Editing a nanobody against a putative L-fuculose phosphate aldolase

The starting design is a 125-residue nanobody that rests its CDR2 and CDR3 loops on a loop-rich surface of a putative L-fuculose phosphate aldolase from Streptomyces. All structures and binding effects here are computed, not measured. Residues are numbered sequentially along each chain, not by an antibody scheme.

Target sequence: MSGPRPSKEFPLHTAFYQRDAEARAVVHLHSRQATGASCLEPWSDKSALPPLTPYFVMRVGQTPLLPYAPPGDREQAERMRALPFPFRAALLQNHGPVVTGTSVRAAVETVVELEETAALLLALGSSAARLLTAEEARELARRYESPWGD

Starting design: QVQLQESGGGLVQPGGSLRLSCAASGFTVSTYLMGWFRQAPGKEREFVAASIVDNDVKNYADSVKGRFTISTDNAKNTVYLQMNSLNSGDTAVYYCAASRSQIARRRNPELYDYWGQGTQVTVSS

In silico complex, binder last:
């Protein structure tokens, strides 16, 4: 656990550590753009945010949206723990991101990139936009060992 | 000129199956958000399913999940909706729709740019 005092989201922090033996930090911030994105329909079942840039895929990876729950809800944390695919970041619906990393610096870098991706998504709105294809995203994820797919 | 043409509707018994087709021209279906919507008499048009082939993304309405499957034949530039275990609640006109935006909200019909004319599906014994 790292950063300022632990938040009311202790169960989610515990769930992240239980999922990843290499995790050394969990960060939760009130990132405005990521919070805004958490209010939208998720892009897919595995990621609230689309693969807009290679940096999102490389540095963050797929980011599931967890359905709304009151802060500290143990059922939400258990649902996240049990998700059957890899991720290092999740969006809490109407709330914001929770991110894990092997260090505080790594977790902060992931939060920053997540926020930048959310900002791009919101700025594009409903514009016609080309995304990285599944093949392009999978190739990046394999090369940079980031979570994407199953 | 973009065109969407649905086919495959008809009368089917409860528990039966039907496959709808949506032939597209004027664009490549694999690069677009493709959706299926339906509208029963006196009701709002509702989301059924959507896919983006290039991103390996598929979404379904809760009421059809596990029973309906969206798929695409890229060589024929055609999108399908396989409907299994049909019941009377599935009776509706089914519409194929397409959006140029791969980031648009898939369940919102206002964000789809092109629509077919619809095909009737009727489930009755």
């Amino acid at each position: 656990m790292s950063g300022p005092r632990p938040s009311k989201e202790f169960p989610l922090h515990t769930a992240f550590y239980q999922r990843d033996a290499e995790a050394r930090a969990v960060v939760h911030l009130h990132s405005r753009q990521a919070t805004g994105a958490s209010c939208l329909e998720p892009w897919s079942d595995k990621s609230a945010l689309p693969p807009l840039t290679p940096y999102f895929v490389m540095r963050v990876g797929q980011t599931p949206l967890l359905p709304y729950a009151p802060p500290g809800d143990r059922e939400q944390a258990e649902r996240m723990r049990a998700l059957p695919f890899p991720f290092r970041a999740a969006l809490l619906q109407n709330h914001g991101p929770v991110v894990t990393g092997t260090s505080v610096r790594a977790a902060v870098e992931t939060v920053v990139e997540l926020e930048e991706t959310a900002a791009l998504l919101l700025a594009l709105g409903s514009s016609a936009a080309r995304l990285l294809t599944a093949e392009e995203a999978r190739e990046l994820a394999r090369r940079y060992e980031s979570p994407w797919g199953d | 000129q973009v065109q969407l043409q649905e086919s495959g509707g008809g009368l089917v018994q409860p528990g039966g199956s039907l496959r709808l087709s949506c032939a597209a021209s004027g664009f490549t279906v694999s690069t677009y958000l493709m959706g299926w919507f339906r509208q029963a008499p006196g009701k709002e048009r509702e989301f059924v399913a959507a896919s983006i082939v290039d991103n390996d993304v598929k979404n379904y309405a809760d009421s059809v999940k596990g029973r309906f499957t969206i798929s695409t034949d890229n060589a024929k530039n055609t999108v399908y909706l396989q409907m299994n275990s049909l019941n009377s609640g599935d009776t509706a006109v089914y519409y194929c729709a397409a959006s140029r935006s791969q980031i648009a909200r898939r369940r919102n019909p206002e964000l789809y740019d092109y629509w077919g004319q619809g095909t009737q599906v009727t489930v009755s014994s």

In CDR2, binder Asn55 and Val57 lie against target Trp43, while binder Asp54 and Asp56 meet target Ala134. In CDR3, binder Ile103 sits among target Pro50, Leu121, Leu124, Ala129 and Leu131, and binder Arg107 forms a salt bridge with target Glu41. Each trial edits the current lead, the best design so far, and is compared with it.

1. What do Asp56Ile and Arg105Leu together do to binding? Result: They greatly impair predicted binding and are dropped. Binder Asp56 originally touches target Ala134, and binder Arg105 touches target Glu41. The variant has no reliable pose, so its contacts are unknown. Replacing two charges with hydrophobic groups may suit this surface poorly, but neither edit can be singled out.

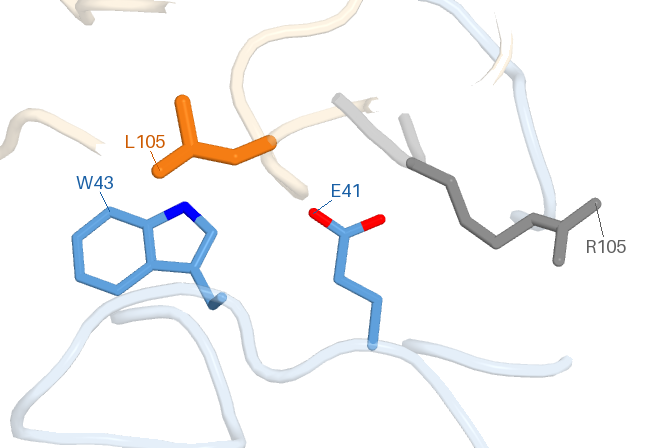
Arg105Leu is laid onto the earlier pose near target Glu41 and Trp43, with the old side chain gray, the new one orange and target residues blue. These views use one predicted model apiece and draw its polar contacts as dashes; only those that persist from model to model count as bonds in the text.

2. In what direction, if any, does Ser101Thr move binding? Result: Downward, by prediction, so serine stays. Threonine keeps the hydrogen bond to the backbone of target Ser127, but binder Gln102 loses its bond to the backbone of target Leu131. The added methyl group may nudge the loop out of position.

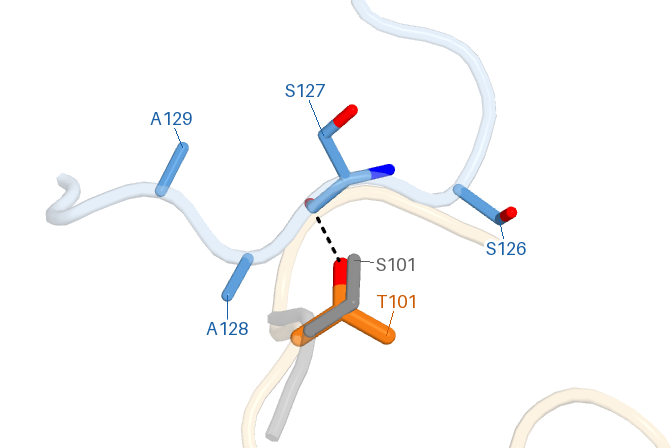
Ser101Thr is shown with target Ser126, Ser127, Ala128 and Ala129.

3. Could you say whether Ile103Lys is a favourable change? Result: No, it is predicted to be unfavourable and is not kept. Isoleucine contacts a nonpolar patch around target Leu121 and Leu124, whereas the lysine variant cannot be placed with confidence. The cost of burying a positive charge there is a plausible reason.

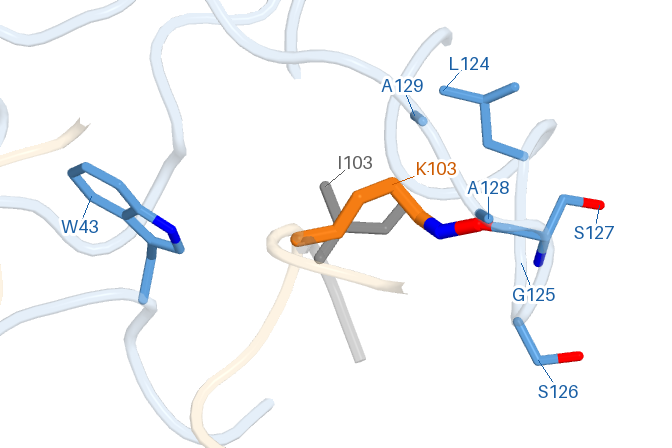
Ile103Lys is shown with target Trp43 and the stretch from Leu124 to Ala129.

4. How do Asp54Ala and Ile103Gln affect binding? Result: They enhance predicted binding, and both enter the current lead. Binder Ala54 gives up contact with target Thr133 but keeps the backbone-to-backbone hydrogen bond with target Ala134. Binder Gln103 still touches target Leu121, trading its other nonpolar contacts for hydrogen bonds to the backbone of target Gly125 and Ser127. Binder Ile52 now meets target Trp43, binder Arg100 meets target Ala128, and binder Ser101 bonds to the backbone of target Ser126. Binder Gln102 loses its bond to target Leu131, so that bond appears dispensable. A neutral amide may suit the exposed backbone here, though the two edits are not tested apart.

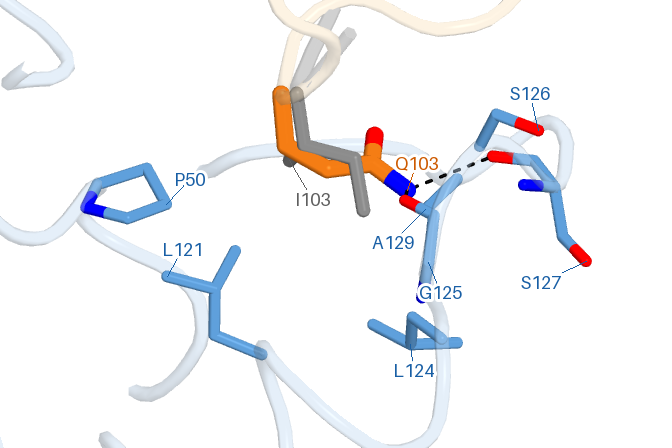
Ile103Gln is shown among target Pro50, Leu121, Leu124, Gly125 and Ser127.

5. Which way, if at all, does Arg106Phe shift binding? Result: Predicted binding stays about where it is, and the current lead stands. There, binder Arg106 forms a salt bridge with target Glu41 and hydrogen bonds to the backbone of target Pro42 and Trp43. Phenylalanine loses these, but rests against Glu41 and bonds to it through its own backbone, while binder Asp56 regains contact with target Ala134. Either the new contacts compensate, or arginine's bonds contribute less than they seem to.

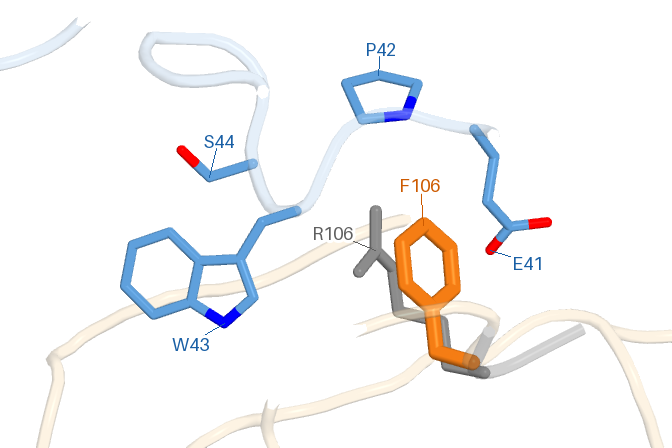
Arg106Phe is shown beside target Glu41, Pro42, Trp43 and Ser44.

6. Is the combination of Val53Pro, Arg106His and Leu111Asn favourable? Result: Yes, it is predicted to be favourable, and all three edits carry forward. Binder position 53 has no stable target contact before or after. Binder His106 only grazes target Pro42 and Trp43, giving up arginine's bonds. Binder Asn111 hydrogen bonds to target Ser126, which leucine hardly reaches. Elsewhere, binder Asn59 gains a bond to the backbone of target Trp43, and binder Arg100 leaves target Ala128. The new polar bonds or a loop stiffened by proline could contribute, but the credit cannot be divided.

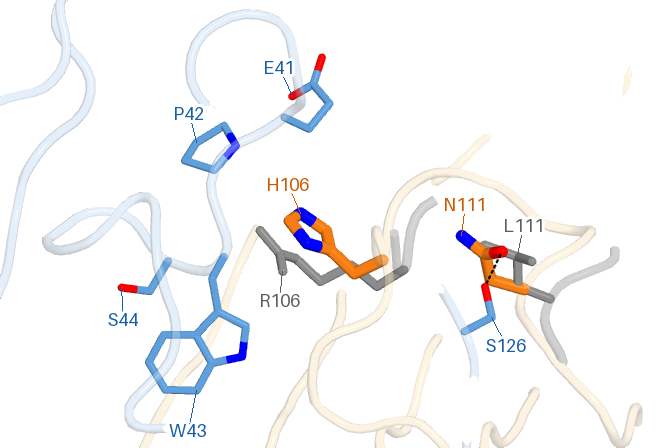
Arg106His and Leu111Asn are shown with target Glu41 to Ser44 and Ser126.

7. What effect do Val57Pro and Arg105Ala have? Result: They severely impair modelled binding, and neither is kept. Binder Pro57 retains valine's contact with target Trp43 but loses target Ser44. Binder Ala105 touches target Glu41, where arginine in the current lead touches target Leu40. Binder Arg107 also loses its salt bridge with Glu41, although binder Asn59 gains contacts. Proline may distort CDR2, or alanine may be too short to support its edge of the interface.

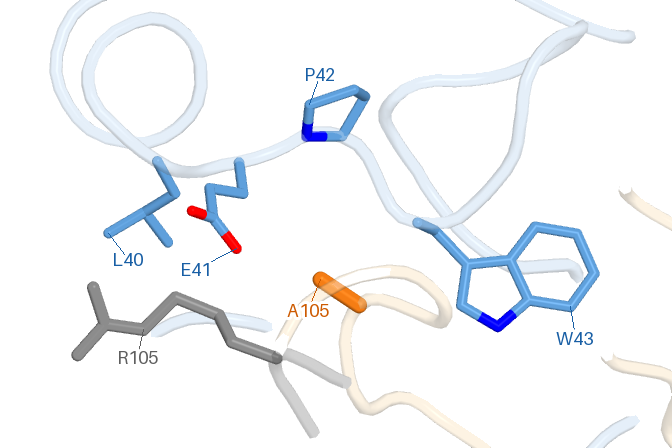
Arg105Ala is shown near target Leu40, Glu41, Pro42 and Trp43.

8. In what direction, if any, does Arg105Gln move binding? Result: Upward, by prediction, and the edit joins the current lead. Glutamine keeps the contact with target Leu40, adds one with target Glu41 and hydrogen bonds to that residue's backbone. Binder Asp56 loses contact with target Ala134. The amide seems to have the reach to pack and bond at once, which may matter more here than a positive charge.

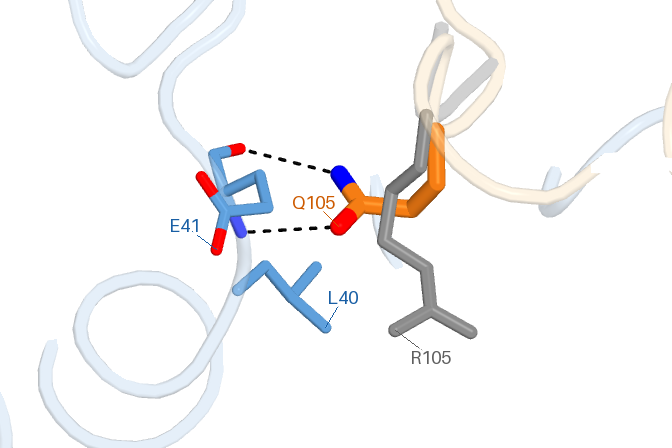
Arg105Gln is shown beside target Leu40 and Glu41.

9. Would you call Asn59Trp a favourable change? Result: No, it is predicted to be strongly unfavourable, so asparagine stays. Tryptophan keeps a hydrogen bond to the backbone of target Trp43 and also lies against that residue. Binder Arg100 gains contacts with target Ala128 and Ala129, while binder Gln103 loses target Pro50. The bulky ring may shift the binder, but the contacts do not explain so large a drop.

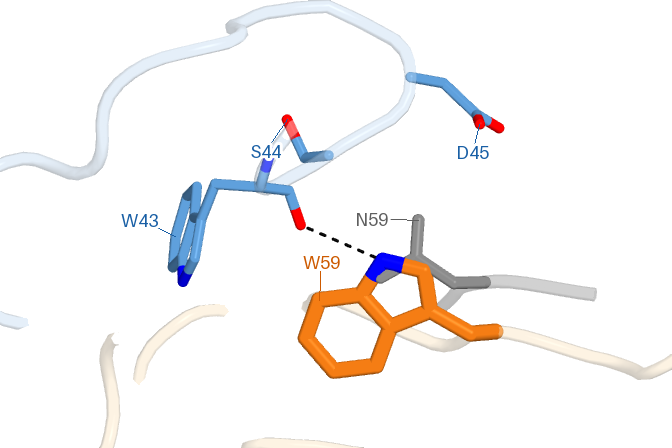
Asn59Trp is shown with target Trp43, Ser44 and Asp45.

10. What does Val57Asn do to binding? Result: It impairs predicted binding and is set aside. Valine rests against target Trp43 and Ser44. Asparagine loses Ser44 and bonds to the backbone of Trp43, while binder Asn59 loses its own bond there. The two amides may compete, so that packing is sacrificed for no net gain in hydrogen bonding.

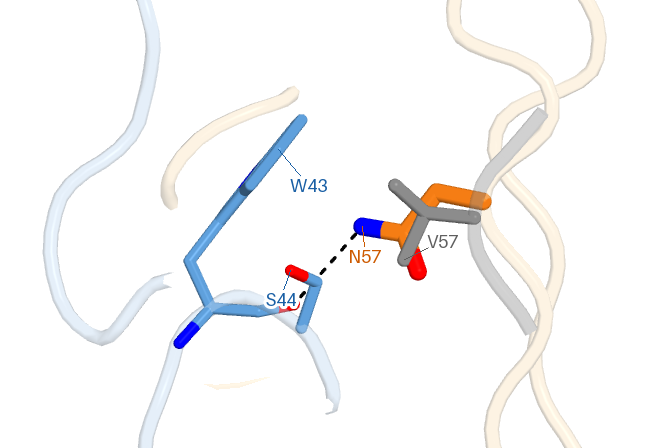
Val57Asn is shown beside target Trp43 and Ser44.

11. Which way, if at all, does Ser101Asn shift binding? Result: Computed binding moves downward, and the current lead stands. Serine bonds to the backbone of both target Ser126 and Ser127. Asparagine keeps only the Ser126 bond and touches target Ala128. Binder Gln103 loses its bond to target Gly125, and binder Ala104 parts from Ser126. As with threonine, a larger side chain seems to disturb a close fit.

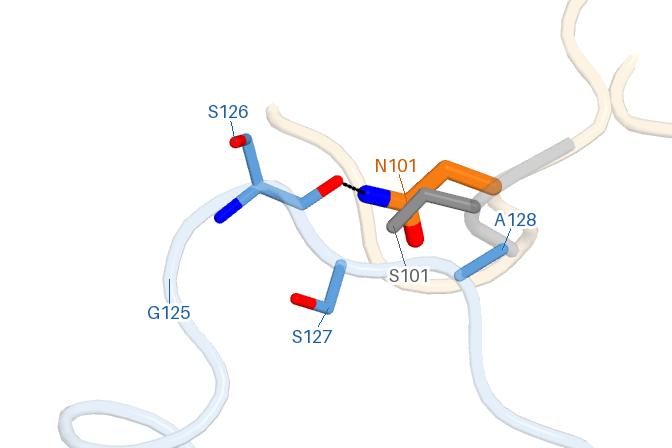
Ser101Asn is shown along target Gly125 to Ala128.

12. Are Asp56Gly, Val57Leu and Arg107His favourable together? Result: No, the prediction is strongly unfavourable, and all three are dropped. Binder Gly56 loses aspartate's salt bridge with target Arg138 and only brushes target Ala134. Binder His107 loses the salt bridge with target Glu41 and scarcely reaches it. Binder Leu57 keeps valine's contacts with target Trp43 and Ser44. Losing both charge pairs is a likely cause, though no edit is isolated.

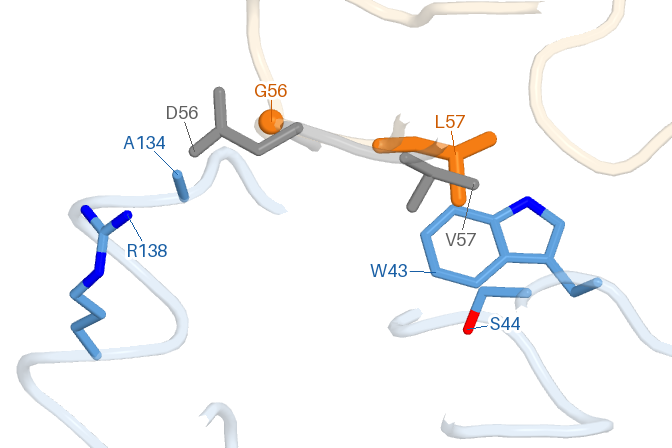
Val57Leu and Asp56Gly are shown with target Trp43, Ser44, Ala134 and Arg138.

13. How do Ile52Leu and Asn55Tyr affect binding? Result: They weaken predicted binding, and neither carries forward. Binder Leu52 touches target Trp43, as isoleucine does. Binder Tyr55 keeps contact with Trp43 and spreads over target Leu131, Leu132 and Thr133, but loses asparagine's hydrogen bond to the Leu132 backbone. Broader contact may not repay that bond, although the altered branching at position 52 could also matter.

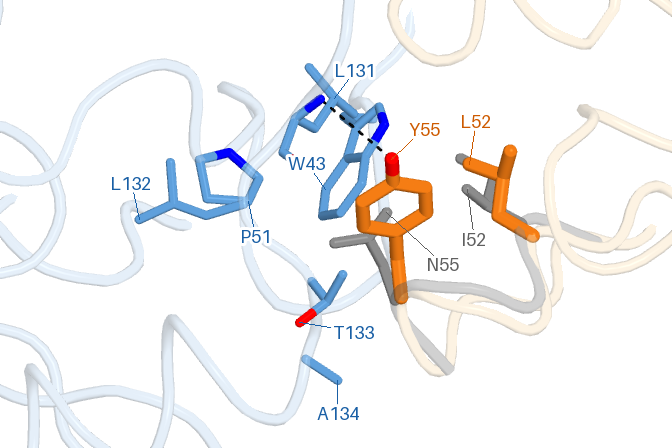
Asn55Tyr and Ile52Leu are shown with target Trp43, Pro51 and Leu131 to Ala134.

14. In what direction, if any, does Ser101Glu move binding? Result: Sharply downward, by prediction, so serine remains. Glutamate still touches target Ser126 but loses the backbone hydrogen bonds to it and to target Ser127. Despite some new contacts elsewhere, CDR2 also loosens its hold on target Trp43 and Ser44. A long, charged side chain that cannot donate a hydrogen bond probably fits poorly where a small hydroxyl sits.

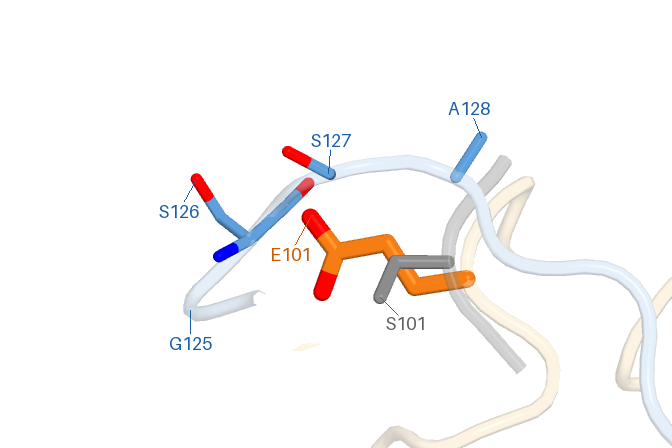
Ser101Glu is shown with target Gly125, Ser126, Ser127 and Ala128.

15. Could you say whether Asp56Phe is favourable? Result: No, it is predicted to be very unfavourable and is not kept. Aspartate pairs with target Arg138, while the phenylalanine variant finds no dependable pose. Lost charge and added bulk are both plausible causes, and the other variants that remove this aspartate also fare badly.

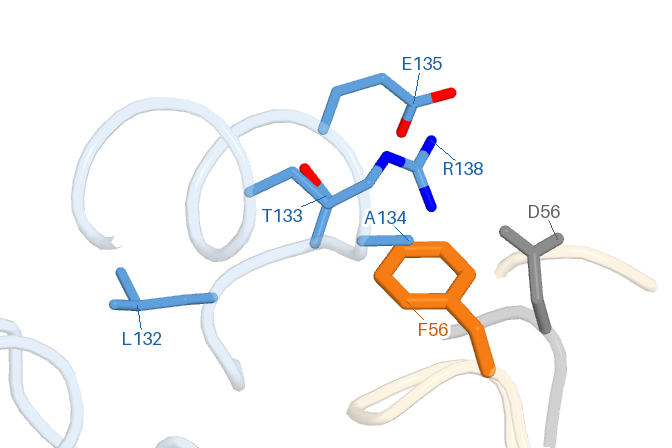
Asp56Phe is laid onto the earlier pose near target Leu132 to Glu135 and Arg138.

The best design overall comes from trial 8 and carries Val53Pro, Asp54Ala, Ile103Gln, Arg105Gln, Arg106His and Leu111Asn. Its interface is confidently modelled, and its predicted binding is far better than that of the starting design.

Final design: QVQLQESGGGLVQPGGSLRLSCAASGFTVSTYLMGWFRQAPGKEREFVAASIPANDVKNYADSVKGRFTISTDNAKNTVYLQMNSLNSGDTAVYYCAASRSQQAQHRNPENYDYWGQGTQVTVSS

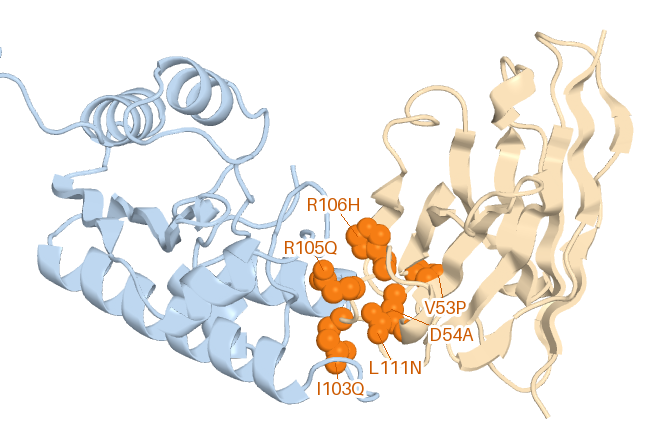
The final complex is shown with the target pale blue, the binder pale orange and side chains that differ from the start as orange spheres.

Against this target, the predictions favour neutral polar side chains that hydrogen bond to exposed backbone. Binder Ser101 and Gln103 do this along target Gly125 to Ser127, and binder Gln105, Asn59 and Asn55 do it at target Glu41, Trp43 and Leu132, respectively. Of the retained edits, only Arg105Gln shows its benefit alone. The predictions also favour compact hydrophobic residues, binder Ile52 and Val57, against target Trp43, plus two charge pairs: binder Asp56 with target Arg138, and binder Arg107 with target Glu41. Binder position 106 appears tolerant. The changes they discourage in the binder are enlarging Ser101, placing lysine at 103, making 57 polar, removing either charge pair, and putting large aromatic rings at 56, 59 and possibly 55.